The starting design is an antibody Fv modelled against acyl carrier protein from Amycolatopsis.

Target: MQRQELADFIDLKMRAAADVDGSVEIRRDSRILDDLGIDSIGVVELITTIEDELGVSIPDSALVYKNMVVAGDLKDQILGAVAGDDGVR

Starting design: VH: QVQLQQSGPEDVKPGASVKISCKASGYSITSSRYIWNWVKQSPGKGLEWLAHILLDDITEYNPSLKSRATLTVDKSSSTVYLELRSLTSEDSSVYYCARTDIPEPGPRIAYWGQGTTVTVSS VL: DIVMTQTPSSLPVSLGDQASISCRSSQSLLRLNGKTDLEWYLQKPGQSPKLLIYKVSNRASGVPDRFSGSGSGTDFTLKISRVEAEDLGIYYCFQRTHYPFTFGAGTKLELK

Predicted starting complex, target first:
């Protein structure tokens, strides 16, 4: 999967996880909880869905959940972990 | 195959603190992505969700706890802790730990500990 | 807080009866993404609660097909097609859509 295809896939899954009206634009600066309604359970579920659908395992050390405040942070961390994952199972 | 083993009963005085442990054992290893819940059951009453911790230190607390609770995880021992402070007789209850797993098709509380009885009396 | 109202509070049955337990939430549990995190638990005397149903209608592993869940929005139902002795105990509905998560007060399924 090319990096852009992966980025688009993450966007699709984030849209599916968001608890907002479909007309609401998800921007890189959208707040994960306050703007998108994605709580901590939702974040873990999103990551697990991405792992399952891509057949990968993201080690806990690859993600810094405390720094996942806006959609761009979450996307960049997942993209970096999957695209640069040298520890794939 | 996963078992959640909780610490034994506590008999304490009003104003005291307790720290209840919940140790996961069996084949499955503790992961930061498991969600650890605490649930209270008062005598003759139903169940009350108290709090959860996931991702090692991300917490959500029921406001009913009035900031008197702290959840922590010790990954090296696969143990989760609930600390309750400033106890009153209203805190006399059975406290359950419970683990939420996130297999397809979604998250659900899959495993429960045996419960820890806390009795607060003068 | 979301109030989960269960009816009846006590449900006397004979073995082999059909049983139906209602759970109503004070506010819709339907998320804008279409998910509804509504669960049913059984607690037998002296035991911890056990998950029966999650996401309204999915049976947990090992739960017999005589248990079924249904409903949407604010109104949910657990049905037992033929009550067996092992089904006796207290049933709780539980919502995990809005913080704080809340249980219903319980329905005691007991022999007449």
């Amino acid at each position: 999967m090319q990096r852009q295809e992966l980025a688009d896939f993450i966007d699709l899954k984030m849209r599916a996880a968001a608890d907002v009206d479909g007309s609401v634009e998800i921007r890189r600066d959208s707040r994960i909880l306050d703007d998108l309604g994605i709580d901590s359970i939702g974040v873990v579920e999103l990551i697990t869905t991405i792992e399952d659908e891509l057949g990968v395992s993201i080690p806990d050390s690859a993600l810094v959940y405390k720094n996942m405040v806006v959609a761009g942070d979450l996307k960049d961390q997942i993209l970096g972990a999957v695209a640069g994952d040298d520890g794939v199972r | 195959q996963v078992q959640l083993q909780q610490s034994g009963p506590e008999d304490v005085k009003p104003g005291a603190s307790v720290k209840i442990s919940c140790k996961a054992s069996g084949y499955s290893i503790t992961s930061s992505r498991y969600i650890w819940n605490w649930v209270k059951q008062s005598p003759g009453k139903g169940l009350e969700w108290l709090a959860h911790i996931l991702l090692d230190d991300i917490t959500e607390y029921n406001p009913s706890l009035k900031s008197r609770a702290t959840l922590t995880v010790d990954k090296s021992s696969s143990t989760v802790y609930l600390e309750l402070r400033s106890l009153t007789s209203e805190d006399s209850s059975v406290y359950y730990c419970a683990r939420t797993d996130i297999p397809e098709p979604g998250p659900r509380i899959a495993y429960w500990g045996q419960g820890t009885t806390v009795t607060v009396s003068s | 807080d979301i109030v989960m109202t269960q009816t009846p509070s006590s449900l006397p049955v004979s073995l082999g009866d059909q049983a139906s337990i209602s759970c109503r939430s004070s506010q819709s549990l339907l998320r804008l993404n279409g998910k509804t995190d509504l669960e049913w638990y059984l607690q037998k005397p002296g035991q911890s609660p056990k998950l029966l149903i999650y996401k309204v209608s999915n049976r947990a592993s090992g739960v017999p097909d005589r248990f079924s869940g249904s409903g949407s929005g604010t109104d949910f139902t657990l049905k037992i097609s033929r009550v067996e002795a092992e089904d006796l105990g207290i049933y709780y509905c539980f919502q995990r859509t809005h913080y704080p998560f809340t249980f219903g007060a319980g329905t005691k399924l007991e022999l007449k």

Every structure and binding verdict here comes from computation, not experiment. Numbering is sequential along each chain. Antibody residues are marked VH or VL, and unmarked residues are the target's.

The VH loops cover the helix bearing Ile41 and Val44 and reach Tyr65, while VH Arg33 forms salt bridges with Glu51 and Asp60. VL Arg31 pairs with Asp19, and VL Lys35 with Glu45. Each mutant is compared with the baseline, the best design so far.

## Mutant 1

Problem: Only mutants predicted to improve binding are worth making. Does VH Ser32→Phe qualify?

Solution: It qualifies and becomes the baseline. The serine only hydrogen-bonds to Asp60. The phenylalanine rests against Asp60 and also reaches Val44, Ile47 and Leu63, so the gain probably comes from covering this hydrophobic patch.

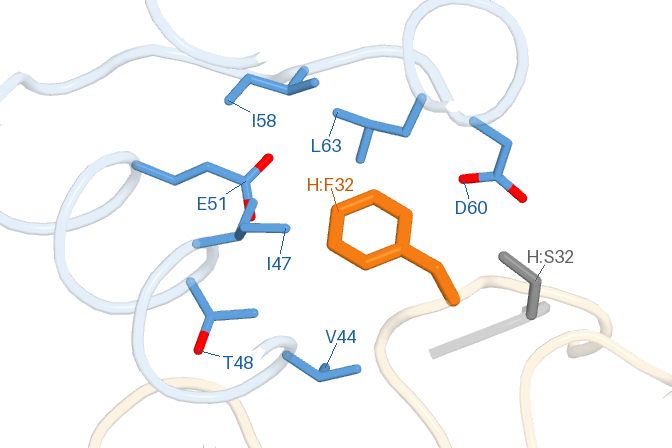
VH Ser32→Phe near Val44, Ile47, Asp60 and Leu63, with the old side chain gray, the new one orange and target residues blue. Throughout, dashed lines are the polar contacts of just the one model drawn; the text goes by what most predictions agree on, which may be fewer bonds.

## Mutant 2

Problem: Suppose VH Leu55→Phe/VH Glu104→Lys is swapped in. Would that upgrade predicted binding?

Solution: Yes, and both replacements are carried forward. VH Phe55 spans Val44 and Tyr65, where the leucine in the baseline meets only Tyr65. VH Lys104 lies against Asp52, removing a close approach of two negative charges. Either change could explain the gain.

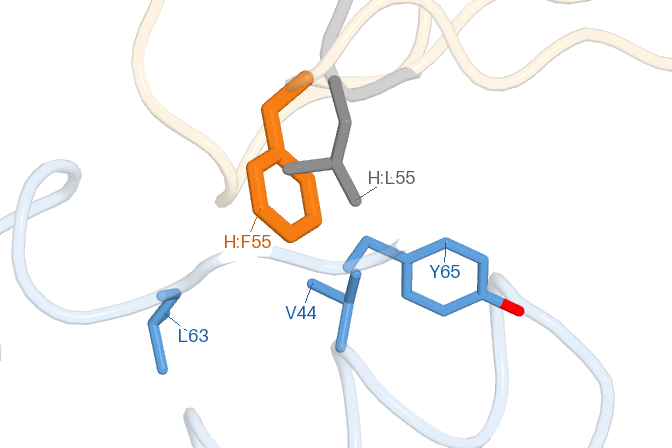
VH Leu55→Phe with Val44, Leu63 and Tyr65.

## Mutant 3

Problem: What is the predicted effect of VH Phe32→Asn/VH Leu54→Phe/VL Arg31→Pro on binding?

Solution: Strongly negative, so the baseline stays. VH Asn32 keeps Asp60 but gives up the hydrophobic patch, and VL Pro31 cannot form the Asp19 salt bridge. VH Phe54 adds Val44 and Tyr65 to its Ser40 contact, but any benefit is outweighed.

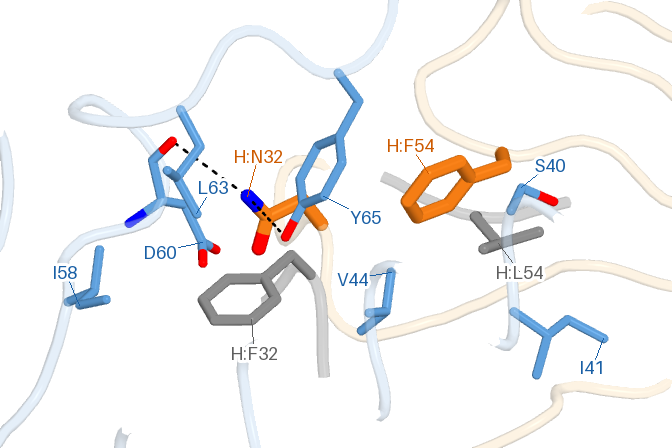
VH Phe32→Asn/VH Leu54→Phe with Ser40, Val44, Asp60, Leu63 and Tyr65.

## Mutant 4

Problem: Where does VH Ser31→Gly/VH Phe32→Tyr stand against the baseline in predicted binding?

Solution: Behind it. VH position 31 only grazes Asp60 either way. VH Tyr32 holds Asp60 but loses Val44, Ile47 and Leu63. Its hydroxyl may suit that nonpolar patch poorly, though the glycine could also loosen the loop.

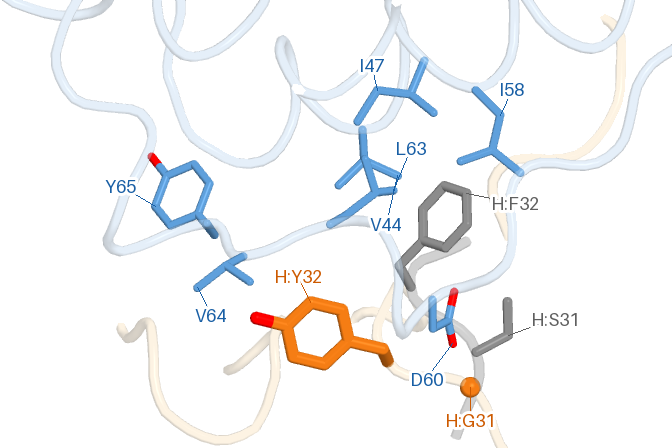
VH Ser31→Gly/VH Phe32→Tyr with Val44, Ile47, Asp60 and Leu63.

## Mutant 5

Problem: Is VH Phe32→Arg/VH Asp56→Glu/VL Arg31→Phe expected to mature affinity?

Solution: No, predicted affinity erodes sharply. VH Arg32 gains salt bridges with Glu51 and Asp60 but leaves Ile47 and Leu63. VH Glu56 loses the aspartate's hydrogen bonds to the backbone of Tyr65 and Lys66, and VL Phe31 touches Asp19 without pairing charges. The new salt bridges apparently cannot repay these losses.

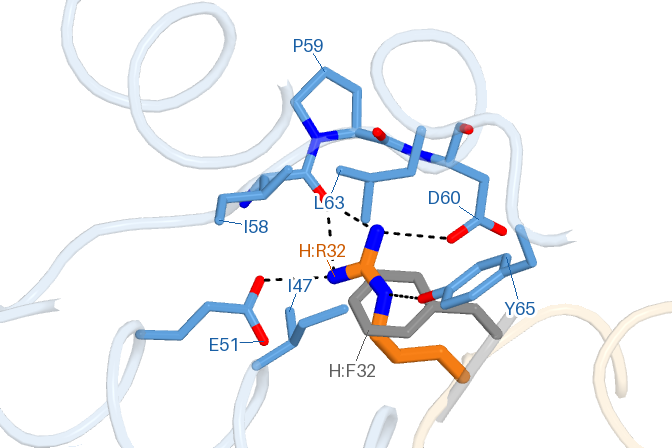
VH Phe32→Arg with Ile47, Glu51, Asp60 and Leu63.

## Mutant 6

Problem: On a budget reserved for predicted gains in binding, does VH Ser31→Asp/VH Arg33→Ala/VH Asp56→Glu qualify?

Solution: It does not; predicted binding falls steeply. VH Ala33 forfeits the Glu51 salt bridge and a hydrogen bond to the backbone of target Ile58. VH Asp31 hydrogen-bonds to Asp60 through its backbone but brings like charges together. VH Glu56 again loses its hold, and all three may contribute.

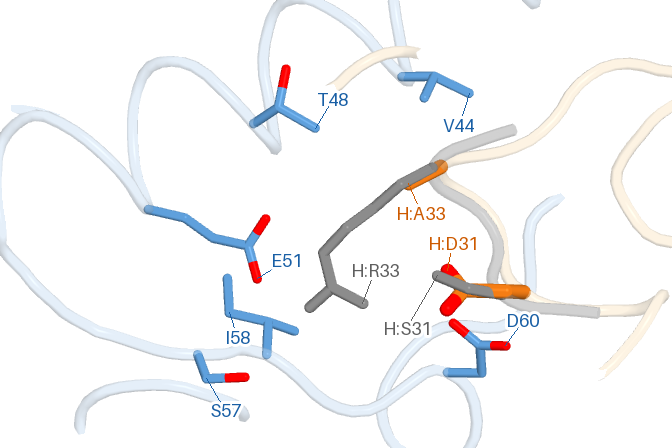
VH Ser31→Asp/VH Arg33→Ala with Thr48, Glu51, Ile58 and Asp60 of the target.

## Mutant 7

Problem: Would swapping in VH Ile58→Val be an upgrade for modelled binding?

Solution: No, it is more of a wash, and the baseline stays. Both side chains lean on Tyr65, so the isoleucine's extra carbon seems dispensable.

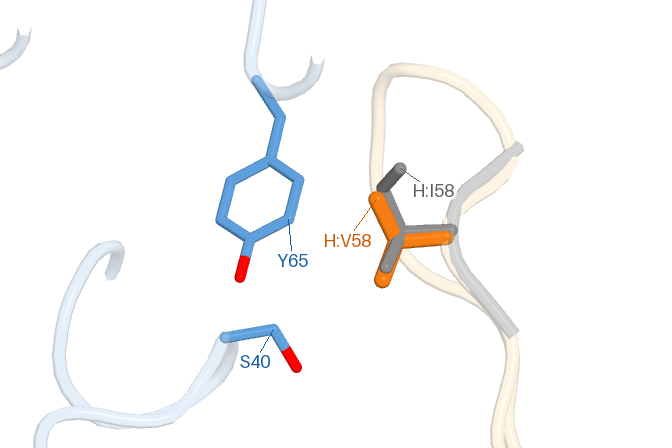
VH Ile58→Val with Ser40 and Tyr65.

## Mutant 8

Problem: What is the computed effect of VH Ile58→Met/VL Leu32→Ser on binding?

Solution: Neutral. VH Met58 still meets Tyr65. VL Ser32, like the leucine, touches Asp19 and Val20 and bonds to Asp19 through its backbone, an interaction that needs no particular side chain.

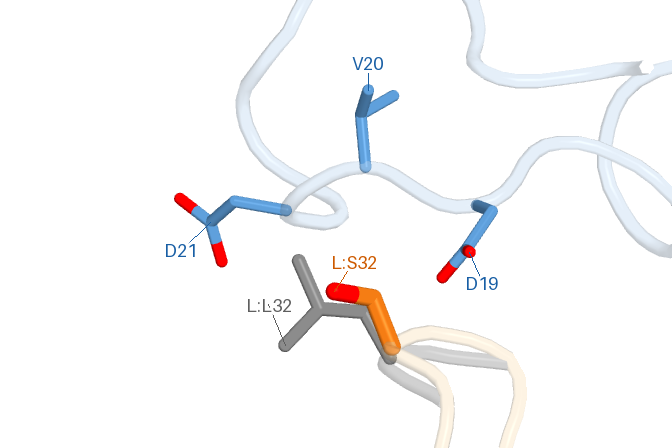
VL Leu32→Ser with Asp19, Val20 and Asp21.

## Mutant 9

Problem: How does VH Ile109→Ser compare with the baseline in predicted binding?

Solution: Level with it, so it is set aside. Neither side chain holds a steady target contact. Elsewhere, VH Arg108 gains a salt bridge with Glu45, but VL Asp37 approaches that same acid and some packing is lost. These changes may cancel.

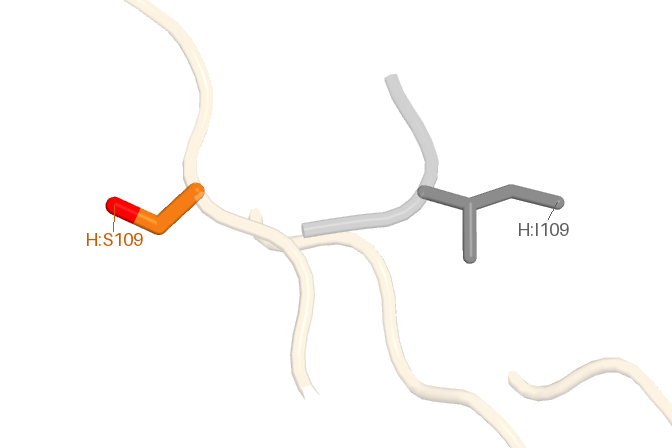
VH Ile109→Ser, with the old binder laid onto the new pose and no target residue close enough to draw.

## Mutant 10

Problem: Would VL Phe101→His count as affinity-maturing in the model?

Solution: No, predicted affinity stays flat. The phenylalanine sits against Ile41, which the histidine only brushes. That contact seems minor, perhaps because VH residues also cover Ile41.

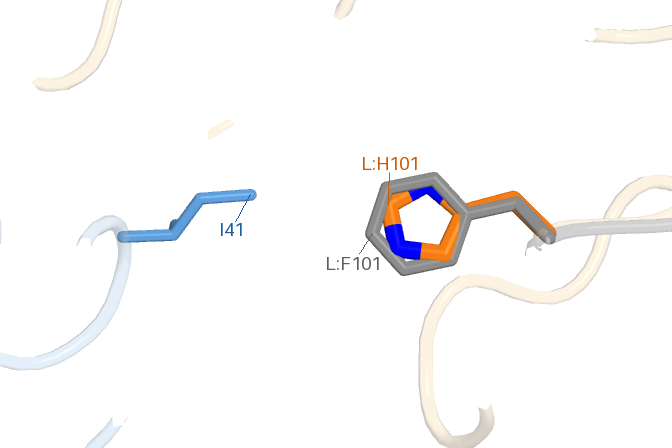
VL Phe101→His with Ile41.

## Mutant 11

Problem: Does VH Ser31→Arg/VH Phe55→Asp/VL Tyr99→Asn make the cut if predicted binding must improve?

Solution: No, predicted binding goes down. VH Arg31 gains salt bridges with Glu51 and Asp52, but VH Asp55 leaves Val44 and Tyr65, and VL Asn99 loses the hydrogen bond to Asp39. The antibody shifts, and VH Phe32 loses Val44, Ile47 and Asp60. Added charge pairs again appear not to offset lost packing.

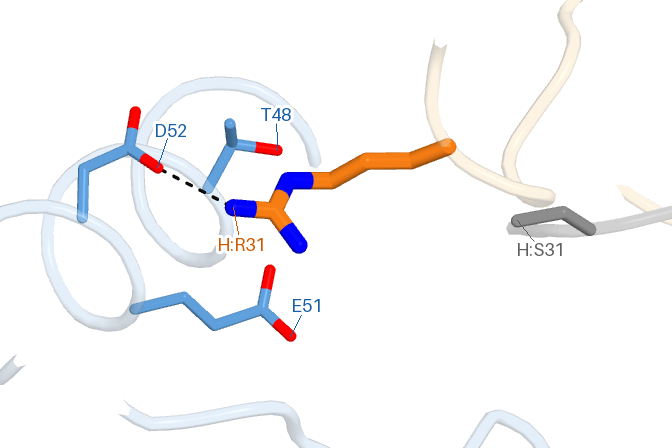
VH Ser31→Arg with Thr48, Glu51 and Asp52, the old binder laid onto the new pose.

## Mutant 12

Problem: Suppose VH Ile58→Val/VH Pro105→Ser/VH Ile109→Ser goes in. Is that a predicted upgrade for binding?

Solution: Yes, and all three enter the baseline. VH Val58 keeps Tyr65, VH Ser105 grazes Asp52 where the proline had no steady contact, and VH Ser109 stays clear of the target. VH Leu54 gains Ile41, VH Ile102 gains Thr48 and VH Lys104 gains Glu51, while VH Phe32 and VH Arg33 shed some contacts.

The replacements at VH 58 and 109 are each neutral alone. Removing the proline may let the loop settle differently, but it is never tested separately, and the contacts give no clear explanation.

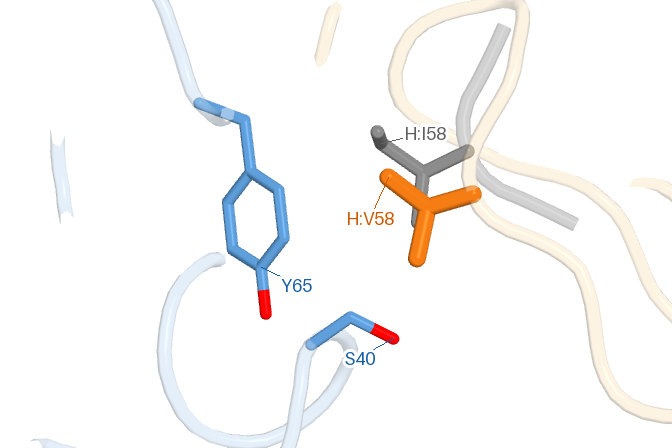
VH Ile58→Val with Ser40 and Tyr65.

## Mutant 13

Problem: What effect is VH Lys104→Asn/VL Arg31→Ser predicted to have on binding?

Solution: A neutral one, so the baseline stays. VH Asn104 still touches Glu51 and trades the lysine's hydrogen bonds to Val56 and Ser57 for a backbone bond with Asp52. VL Ser31 loses the Asp19 salt bridge. Neither positive charge looks essential, which suggests that losing VL Arg31 is not the main cause of the drops in mutants 3 and 5.

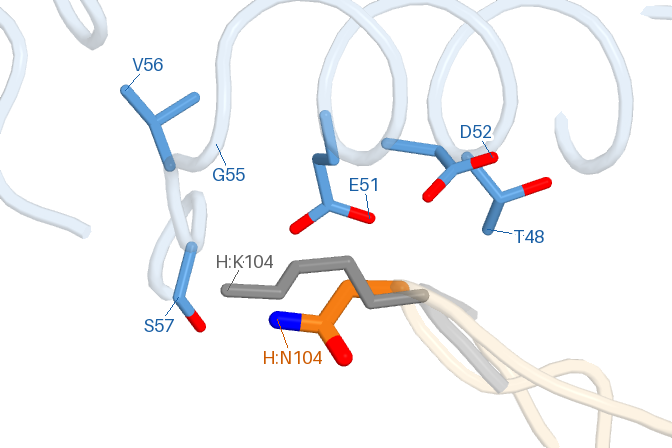
VH Lys104→Asn with Glu51, Asp52, Val56 and Ser57.

## Mutant 14

Problem: Where does the model place VH Ser31→Trp/VH Phe55→Trp relative to the baseline for binding?

Solution: Behind it. VH Trp31 loses the serine's hydrogen bond to Asp60. VH Trp55 keeps Tyr65 and reaches Ser40, Val43 and Met68, but leaves Val44. VH His52, VH Val58 and VH Ile102 each lose a contact, so the added bulk may disturb the surrounding fit.

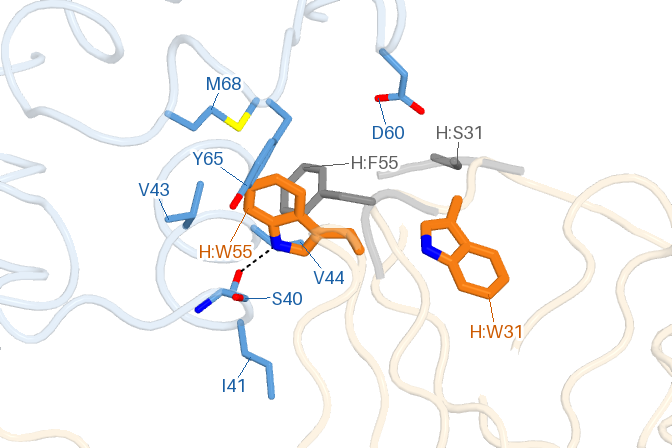
VH Ser31→Trp/VH Phe55→Trp with Ser40, Val43, Val44, Asp60, Tyr65 and Met68.

## Mutant 15

Problem: Would VH Arg33→Tyr/VH Arg108→Lys be considered affinity-maturing by prediction?

Solution: No, it erodes predicted affinity. VH Tyr33 touches Thr48 and hydrogen-bonds to Glu51 and the backbone of target Ile58, but forms no salt bridge. VH Lys108 keeps its charge yet loses the bridge to Glu45. Either lost pairing could account for the decline.

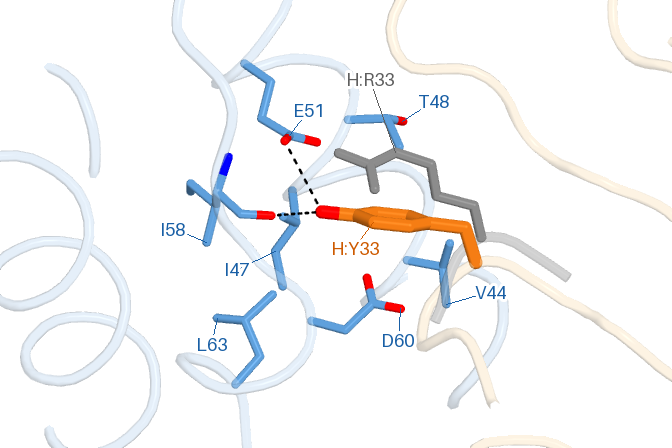
VH Arg33→Tyr with Thr48, Glu51 and Ile58 of the target.

## What the target wants

The best design is mutant 12, predicted to bind far better than the start. It carries VH Ser32→Phe/VH Leu55→Phe/VH Ile58→Val/VH Glu104→Lys/VH Pro105→Ser/VH Ile109→Ser.

Final design: VH: QVQLQQSGPEDVKPGASVKISCKASGYSITSFRYIWNWVKQSPGKGLEWLAHILFDDVTEYNPSLKSRATLTVDKSSSTVYLELRSLTSEDSSVYYCARTDIPKSGPRSAYWGQGTTVTVSS VL: DIVMTQTPSSLPVSLGDQASISCRSSQSLLRLNGKTDLEWYLQKPGQSPKLLIYKVSNRASGVPDRFSGSGSGTDFTLKISRVEAEDLGIYYCFQRTHYPFTFGAGTKLELK

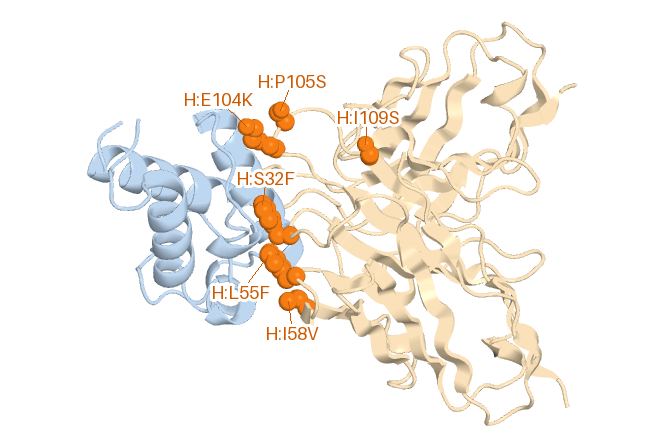
The whole final complex, with the target pale blue, the binder pale orange and side chains that differ from the start as orange spheres.

The predictions favor covering the target's hydrophobic surface while respecting the acids around it. The clearest case is phenylalanine at VH 32, against Ile47 and Leu63. Phenylalanine also suits VH 55, between Val44 and Tyr65, while VH 58 accepts isoleucine, valine or methionine.

Around that core, they favor keeping VH Arg33 paired with Glu51 and VH Arg108 with Glu45, and placing lysine or asparagine at VH 104 near Asp52. The tested replacements at VL 31, 32 and 101 can be tolerated but bring no predicted gain.

The predictions discourage polar or charged side chains at VH 32, aspartate or tryptophan at VH 55, lengthening VH Asp56, and setting acids beside Asp52 or Asp60. These warnings come mostly from combined replacements, so each is tentative. In these mutants, extra salt bridges never rescue a design that gives up its hydrophobic packing.